The target was a type I restriction modification DNA specificity domain-containing protein from Limosilactobacillus reuteri.

Target sequence: MDISGNKNNKQPILKFKNFRNNWREYKLSEIVNLEDNKRKPVKATERIRGKIPYYGANGIQDYVKGYTHIGKHVLIAEDGANSVDDYPIYFIYSPSWINNHTHVLTAKEEILSSEFLAYALKKINYAKYLVGSGRYKLNAEILKLIPLKIPTMNEQKYIESNLSKIDKLIALQQNKLTQLTALKKYLLQKLFI

Starting minibinder sequence: MSEDKRIAMNLAEQAYELTKDDEEILERFAKLYGLDPKDKEEVKKHYKEVYNELFEFIDNIED

Folding the sequences together gives this model.
């Protein structure tokens, strides 16, 4: 096995001229903290209406008063994901109320940007990690073992800032065009091995 | 140039060409970037600059 990678992982699909390609592999547990213990489900009839987003497996379900989490997090569906192929993953930064159907990840900031993490997680094939029949579940212990390759913080910021620019441009055209969505999908598939 | 880089660049260039004179998109861009939407030349200049940054990002992909 050579130092540039092994033969079975021949897909360093995109590299940037201005960064050395020393992406290091981590288990997810080594680079995030899991904050699932602060999650709190509330029946719809018992929720107090407000301005704070209430998150479930597939994103915002409601707006409530109060929060369970503050700061930067990445949400990734635990159970009830509406798509395996476009798995529900969200970067959040504002006070949020998070229920018990999505995992809550907090990046260890010395190693990993939370925004970069959200992009990196989108390329993973979740079908091989899900268990059950019918209502699939991404178990916390399985999630912790998912391997990710992570570049230096400077390269993380370079990648995330440019993907964010693409996201902003997509939002401006309100789905009138497919070119930027295709570009984003292509980049995500090629940047994250 | 690699095929990956060519495909990415082509998609980005097409998106620019199809939107660079779209007044609704440019008005939303101006609002998002804190520009005066009535100063159409300045808005178009900054819009082109954002796409030039994207072109540079793609061009920086190693062949």
């Amino acid at each position: 096995m050579d130092i540039s990678g092994n033969k079975n992982n021949k897909q360093p699909i995109l590299k940037f001229k201005n960064f050395r390609n020393n992406w290091r592999e981590y288990k997810l547990s080594e680079i995030v903290n899991l904050e699932d213990n602060k999650r709190k489900p509330v029946k719809a009839t018992e929720r107090i209406r407000g301005k704070i987003p209430y998150y479930g497996a597939n994103g915002i379900q409601d707006y409530v008063k109060g929060y369970t989490h503050i700061g930067k997090h990445v949400l990734i569906a635990e159970d009830g994901a509406n798509s395996v192929d476009d798995y529900p993953i969200y970067f959040i930064y504002s006070p949020s109320w998070i229920n018990n159907h999505t995992h809550v990840l907090t990046a260890k900031e010395e190693i990993l940007s939370s925004e970069f993490l959200a992009y990196a997680l989108k390329k993973i094939n979740y079908a091989k990690y899900l268990v059950g029949s019918g209502r699939y579940k991404l178990n916390a212990e399985i999630l912790k073992l998912i391997p990710l390759k992570i570049p230096t913080m400077n390269e993380q910021k370079y990648i995330e800032s440019n993907l964010s620019k693409i996201d902003k441009l997509i939002a401006l055209q309100q789905n009138k065009l497919t070119q930027l969505t295709a570009l984003k999908k292509y980049l995500l598939q090629k940047l994250f091995i | 140039m690699s095929e990956d880089k060519r495909i990415a660049m082509n998609l980005a260039e097409q998106a620019y060409e199809l939107t660079k004179d779209d007044e609704e998109i440019l008005e939303r861009f101006a609002k998002l970037y804190g520009l005066d939407p009535k100063d159409k030349e300045e808005v178009k200049k900054h819009y082109k600059e954002v796409y030039n940054e994207l072109f540079e990002f793609i061009d920086n992909i190693e062949d």

Every structure and binding outcome described here was predicted by computation, and none was measured.

With the binder mutations Gln14 to Asn, Leu54 to Phe and Asp59 to Gln applied, predicted binding was greatly reduced. Gln14 had hydrogen-bonded to target Gln179, Leu54 had rested against target Ile166 and Leu183, and Asp59 had made a backbone hydrogen bond with target Lys17. The design could not be placed reliably on the target. Crowding by the phenylalanine was one possibility, but no single mutation could be blamed.

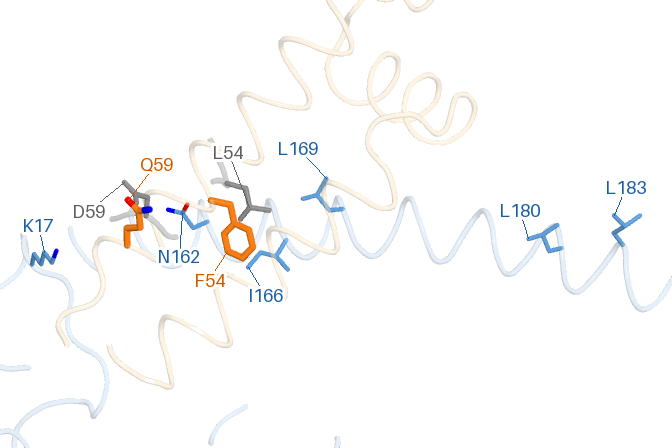
Leu54 to Phe and Asp59 to Gln near target Lys17, Ile166 and Leu183, with old side chains gray, new ones orange and target residues blue. These views use one predicted model apiece and draw its polar contacts as dashes; the description keeps to bonds found in a majority of the models.

Against the incumbent, still the starting design, Leu18 to Ala was predicted to make a better binder. The alanine, in helix 1, kept the leucine's contact with target Leu177, while binder Gln14 lost its hydrogen bond to target Gln179. These contacts did not explain the gain. This design became the incumbent.

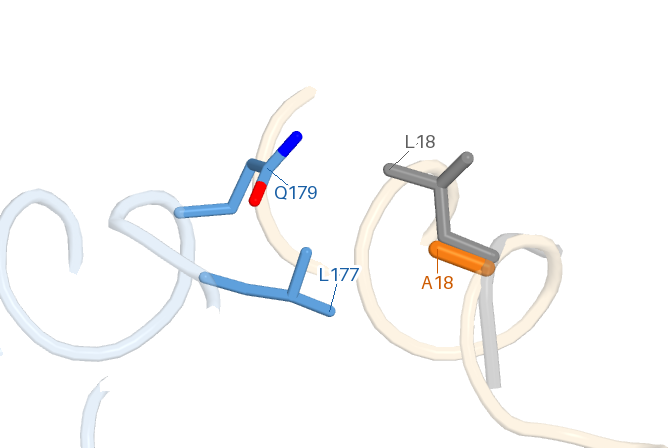
Leu18 to Ala beside target Leu177 and Gln179.

Modelling Phe57 to Tyr suggested far poorer binding than the incumbent's. From helix 3, the phenylalanine had nestled among target Phe16, Tyr158 and Asn162, and with tyrosine no dependable complex emerged. The only addition was a hydroxyl, so the site probably lacked either room or a hydrogen-bonding partner at the ring's tip.

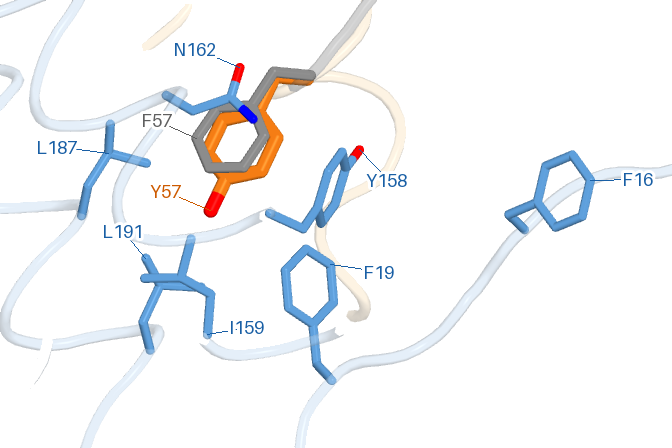
Phe57 to Tyr among target Phe16, Tyr158 and Asn162.

In the predictions, the Arg28 to Met design performed far worse than the incumbent. Arg28, in helix 2, had lain against target Leu172 and Gln174 and hydrogen-bonded to the backbone of that leucine. Methionine offers a long, flexible side chain but cannot donate such a bond, which may be why the binder's position became uncertain.

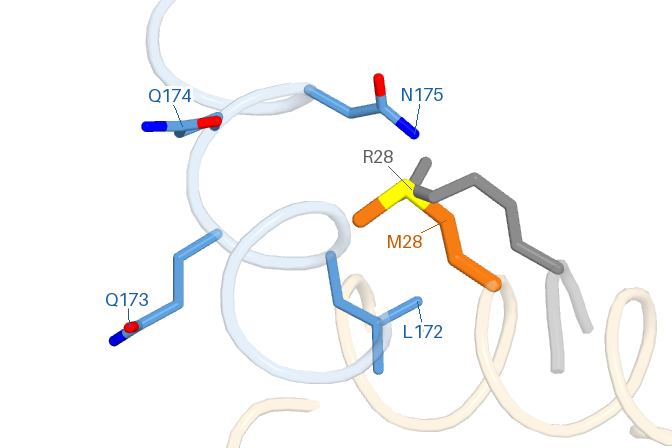
Arg28 to Met alongside target Leu172, Gln173 and Gln174.

The Leu54 to Lys design's computed grip on the target was much looser than before. The leucine had joined helix 3 to target Ile166 and Leu183, and the lysine version found no convincing fit. The likely cost was burying a charge among hydrophobic side chains.

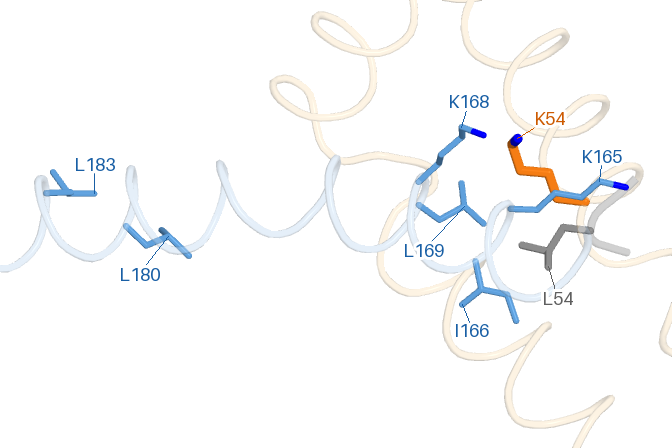
Leu54 to Lys with target Lys165, Ile166 and Leu183.

With Tyr51 to Leu applied, expected binding fell sharply. Both residues reached target Leu169 from helix 3, and binder Thr19 even gained contact with target Leu177, so the contacts left the drop unexplained. The larger aromatic side chain may have helped support the binder's own fold.

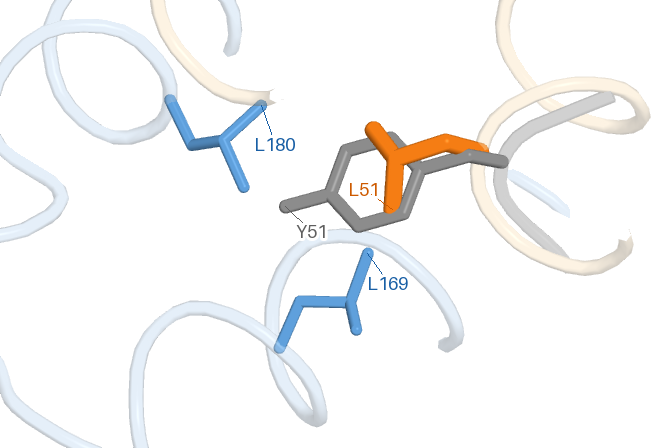
Tyr51 to Leu near target Leu169 and Leu180.

Against the incumbent, Phe57 to Glu, Ile61 to Glu and Glu62 to Thr were together predicted to leave a far poorer binder. Phe57 had met target Phe16, Tyr158 and Asn162. In the binder's tail, Ile61 had covered target Leu14 and Phe16, and Glu62 had paired backbone to backbone with target Lys15. No trustworthy arrangement remained, plausibly because carboxylates now faced a hydrophobic patch, though the mutations were not separated.

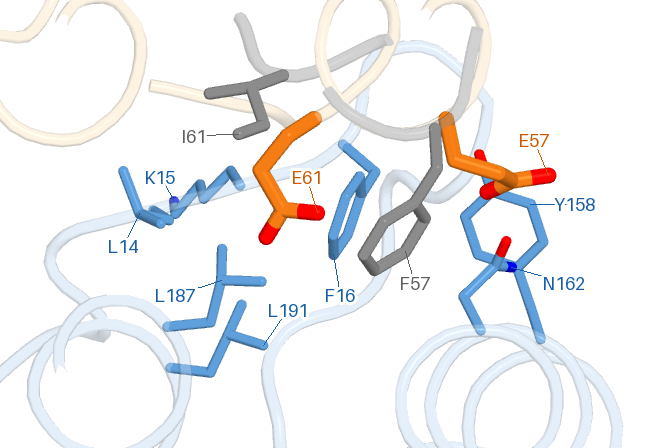
Phe57 to Glu and Ile61 to Glu, overlaid on the earlier design's pose, with target Leu14, Phe16 and Tyr158.

Modelling Ile25 to Leu suggested essentially unchanged binding. This helix 2 position kept its contact with target Gln173 and added one with target Leu172. The two similarly sized hydrophobic residues seemed interchangeable here, and the incumbent kept its isoleucine.

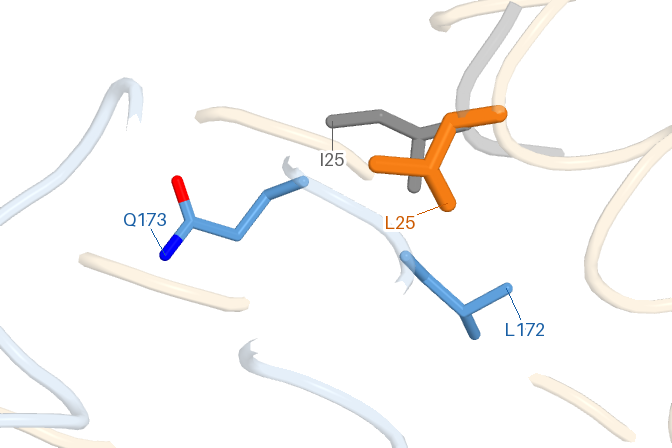
Ile25 to Leu beside target Leu172 and Gln173.

The design combining Asp4 to Phe, Ala18 to Trp and Leu54 to Phe performed far worse than the incumbent in the predictions. Asp4, early in helix 1, had made a hydrogen bond to target Tyr186 and a salt bridge to target Lys190, neither of which a phenylalanine side chain could supply. The other mutations added bulk where the binder had met target Leu177, Ile166 and Leu183. Any of these changes might have accounted for the poorly defined complex.

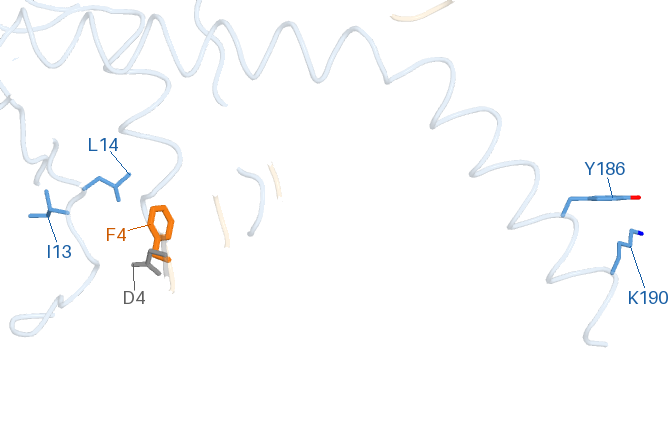
Asp4 to Phe with target Leu14, Tyr186 and Lys190.

The Ala8 to Thr design's predicted grip was looser than the incumbent's. From helix 1, alanine had only grazed target Leu183, whereas threonine pressed against both it and target Tyr186. More contact was evidently not enough. The hydroxyl may have suited this hydrophobic surface poorly, and threonine's branching near the backbone is also unfavorable in helices.

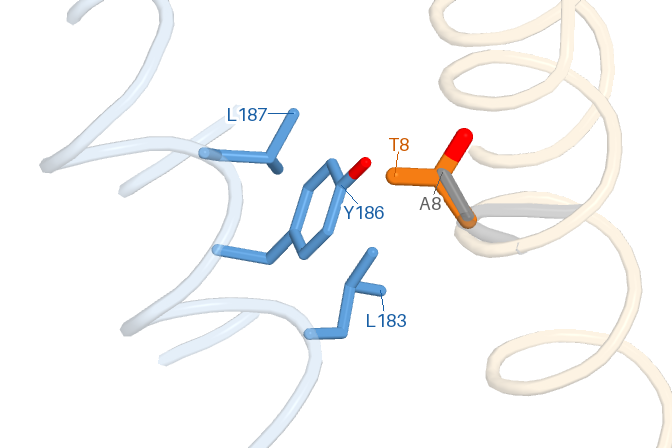
Ala8 to Thr facing target Leu183, Tyr186 and Leu187.

With Thr19 to Gly applied, modelled binding was greatly reduced. Thr19 had merely brushed target Leu177, yet with glycine the binder had no well-defined position. So small a contact hardly explained this, and glycine's flexibility may instead have destabilized the end of helix 1.

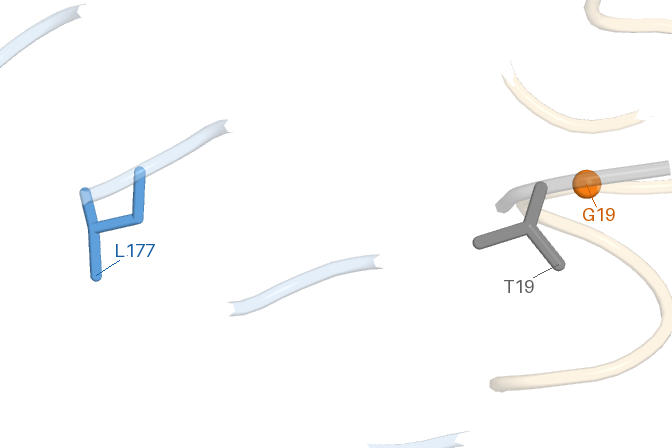
Thr19 to Gly next to target Leu177.

Against the incumbent, Phe29 to Val was predicted to give a poorer binder. Valine still touched target Leu172 from helix 2, and binder Asn60 gained contact with target Phe16. The smaller side chain presumably covered the leucine less fully than the ring had, or supported the helix less well.

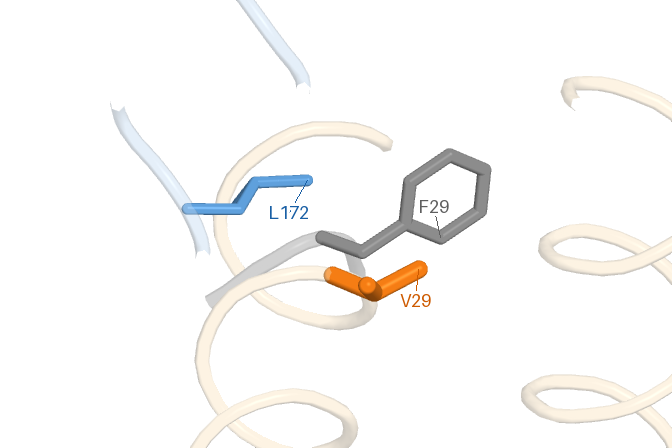
Phe29 to Val beside target Leu172.

Modelling Ala8 to Leu suggested better binding. Where alanine had scarcely reached target Leu183, leucine lay against target Leu183, Tyr186 and Leu187. Elsewhere, binder Asn60 picked up target Phe16 and binder Leu54 lost target Leu183. Set beside the threonine result, this implied space for a longer, wholly nonpolar residue that is comfortable in a helix. The design became the incumbent, carrying Leu8 and Ala18.

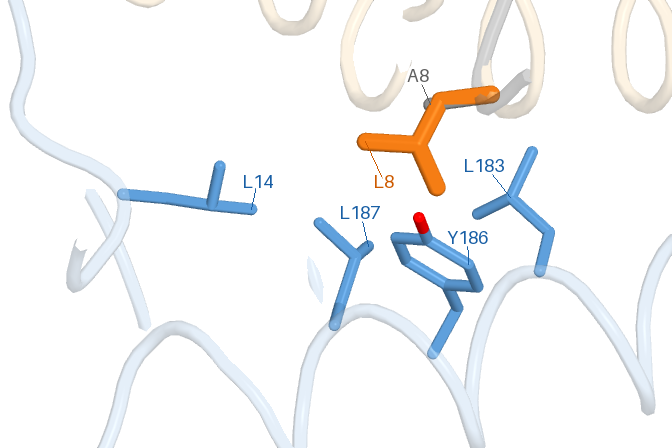
Ala8 to Leu among target Leu14, Leu183, Tyr186 and Leu187.

In the predictions, the Thr19 to Ser design performed on par with the new incumbent and was not kept. Serine skimmed target Leu177 just as threonine had. The threonine's methyl group thus looked dispensable, consistent with glycine having done its harm through backbone flexibility or loss of the hydroxyl.

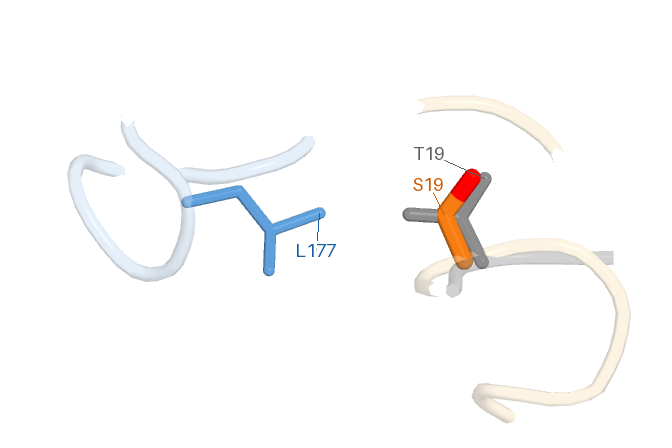
Thr19 to Ser next to target Leu177.

The Glu49 to Asn design's computed grip was about as tight as before. Neither residue at this helix 3 position made lasting contact with the target, which probably explained why removing the charge mattered little. The incumbent stood.

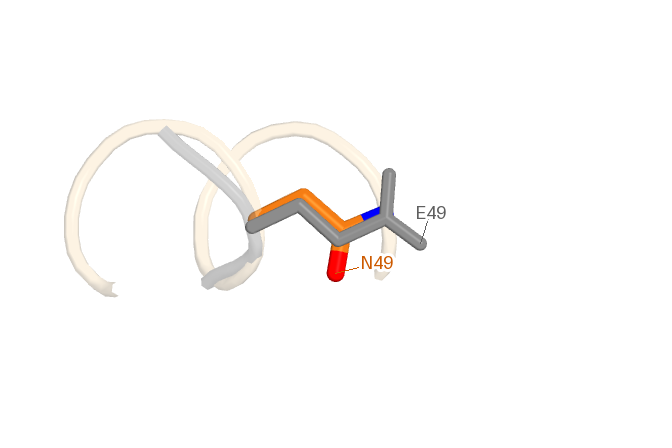
Glu49 to Asn, with no target residue close enough to draw.

With Arg6 to Lys, Leu11 to Gln and Arg28 to Lys applied, predicted binding was much reduced. Position 6 had no stable target contact either way. In helix 1, Gln11 kept the leucine's contacts with target Gln179 and Leu183 but lost target Ala182. Lys28 hydrogen-bonded to target Gln174, giving up arginine's packing and its bond to the backbone of target Leu172. Added polarity at 11 and the lost interactions at 28 were both plausible causes, but neither was isolated.

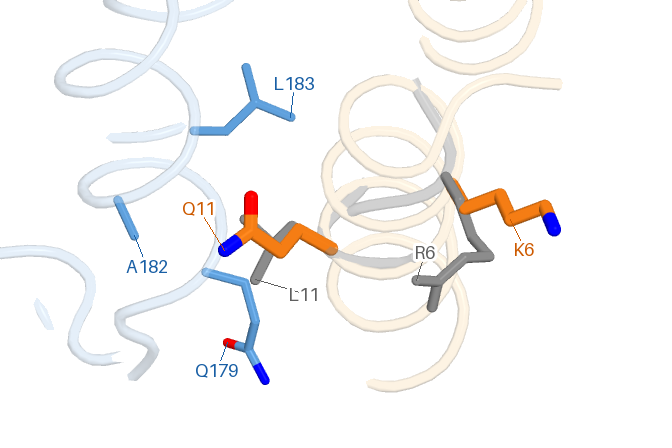
Leu11 to Gln and Arg6 to Lys, with target Gln179, Ala182 and Leu183.

Against the incumbent, Glu27 to Lys was predicted to leave binding about the same, and it was not adopted. Unlike its neighbor Arg28, this helix 2 residue did not consistently engage the target in either form, which was probably why a charge reversal was tolerated.

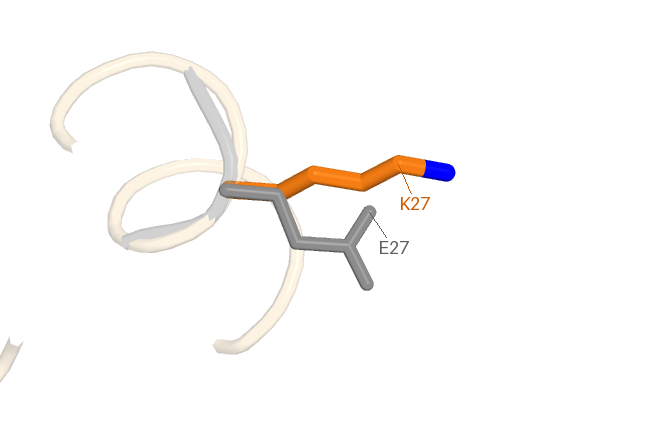
Glu27 to Lys, with no target residue near enough to show.

Modelling Ala12 to Leu, Glu13 to Lys and Ala18 to Leu together, all in helix 1, suggested better binding. Leu12 lightly touched target Leu180 as well as the Leu183 that alanine had grazed, position 13 remained without a steady partner, and the restored Leu18 met target Leu177. Binder Gln14 regained its hydrogen bond to target Gln179, and binder Leu54 gained contact with target Asn162 and Lys165. Leu12 may have filled out the hydrophobic face, but credit could not be assigned, particularly as alanine had earlier been preferred at 18. All three mutations were kept.

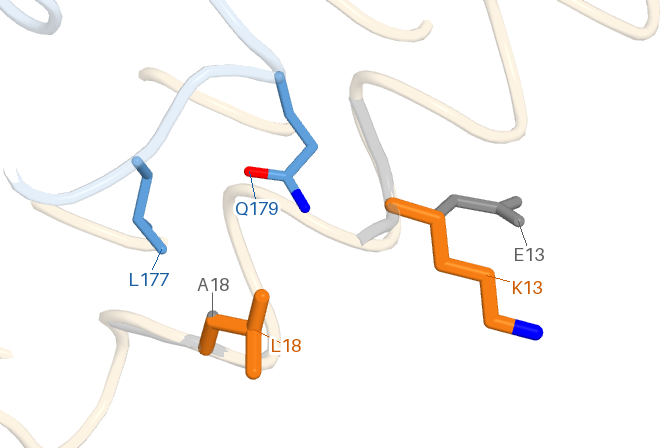
Ala18 to Leu and Glu13 to Lys, with target Leu177 and Gln179.

This design was the best overall, with a confidently modelled interface and far better predicted binding than the start. Its net mutations were Ala8 to Leu, Ala12 to Leu and Glu13 to Lys.

Final sequence: MSEDKRILMNLLKQAYELTKDDEEILERFAKLYGLDPKDKEEVKKHYKEVYNELFEFIDNIED

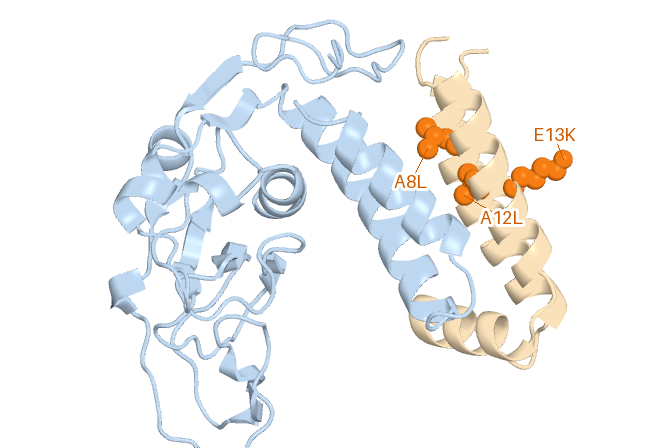
The final complex, with the target pale blue, the binder pale orange and side chains that differ from the start as orange spheres.

The predictions favored a hydrophobic binder face laid along the target's leucine-rich helical surface. That meant leucine at binder positions 8 and 11 around target Leu183, leucine at 54 against target Ile166, and aromatic residues at 29 and 51 over target Leu172 and Leu169, respectively. Position 57 did best as phenylalanine, sharing target Phe16 with binder Ile61. Among polar contacts, the predictions favored arginine at 28, bonded to the target backbone. The best design also retained binder Asp4 against target Tyr186 and Lys190, and the tail's backbone pairing with target Lys15 and Lys17, though neither feature was tested alone.

Binder position 18 accepted alanine or leucine, 19 threonine or serine, and 25 isoleucine or leucine, while 27 and 49 tolerated changes of charge. The predictions disfavored threonine at 8, glycine at 19, methionine at 28, smaller aliphatic residues at 29 and 51, lysine at 54 and even an added hydroxyl at 57.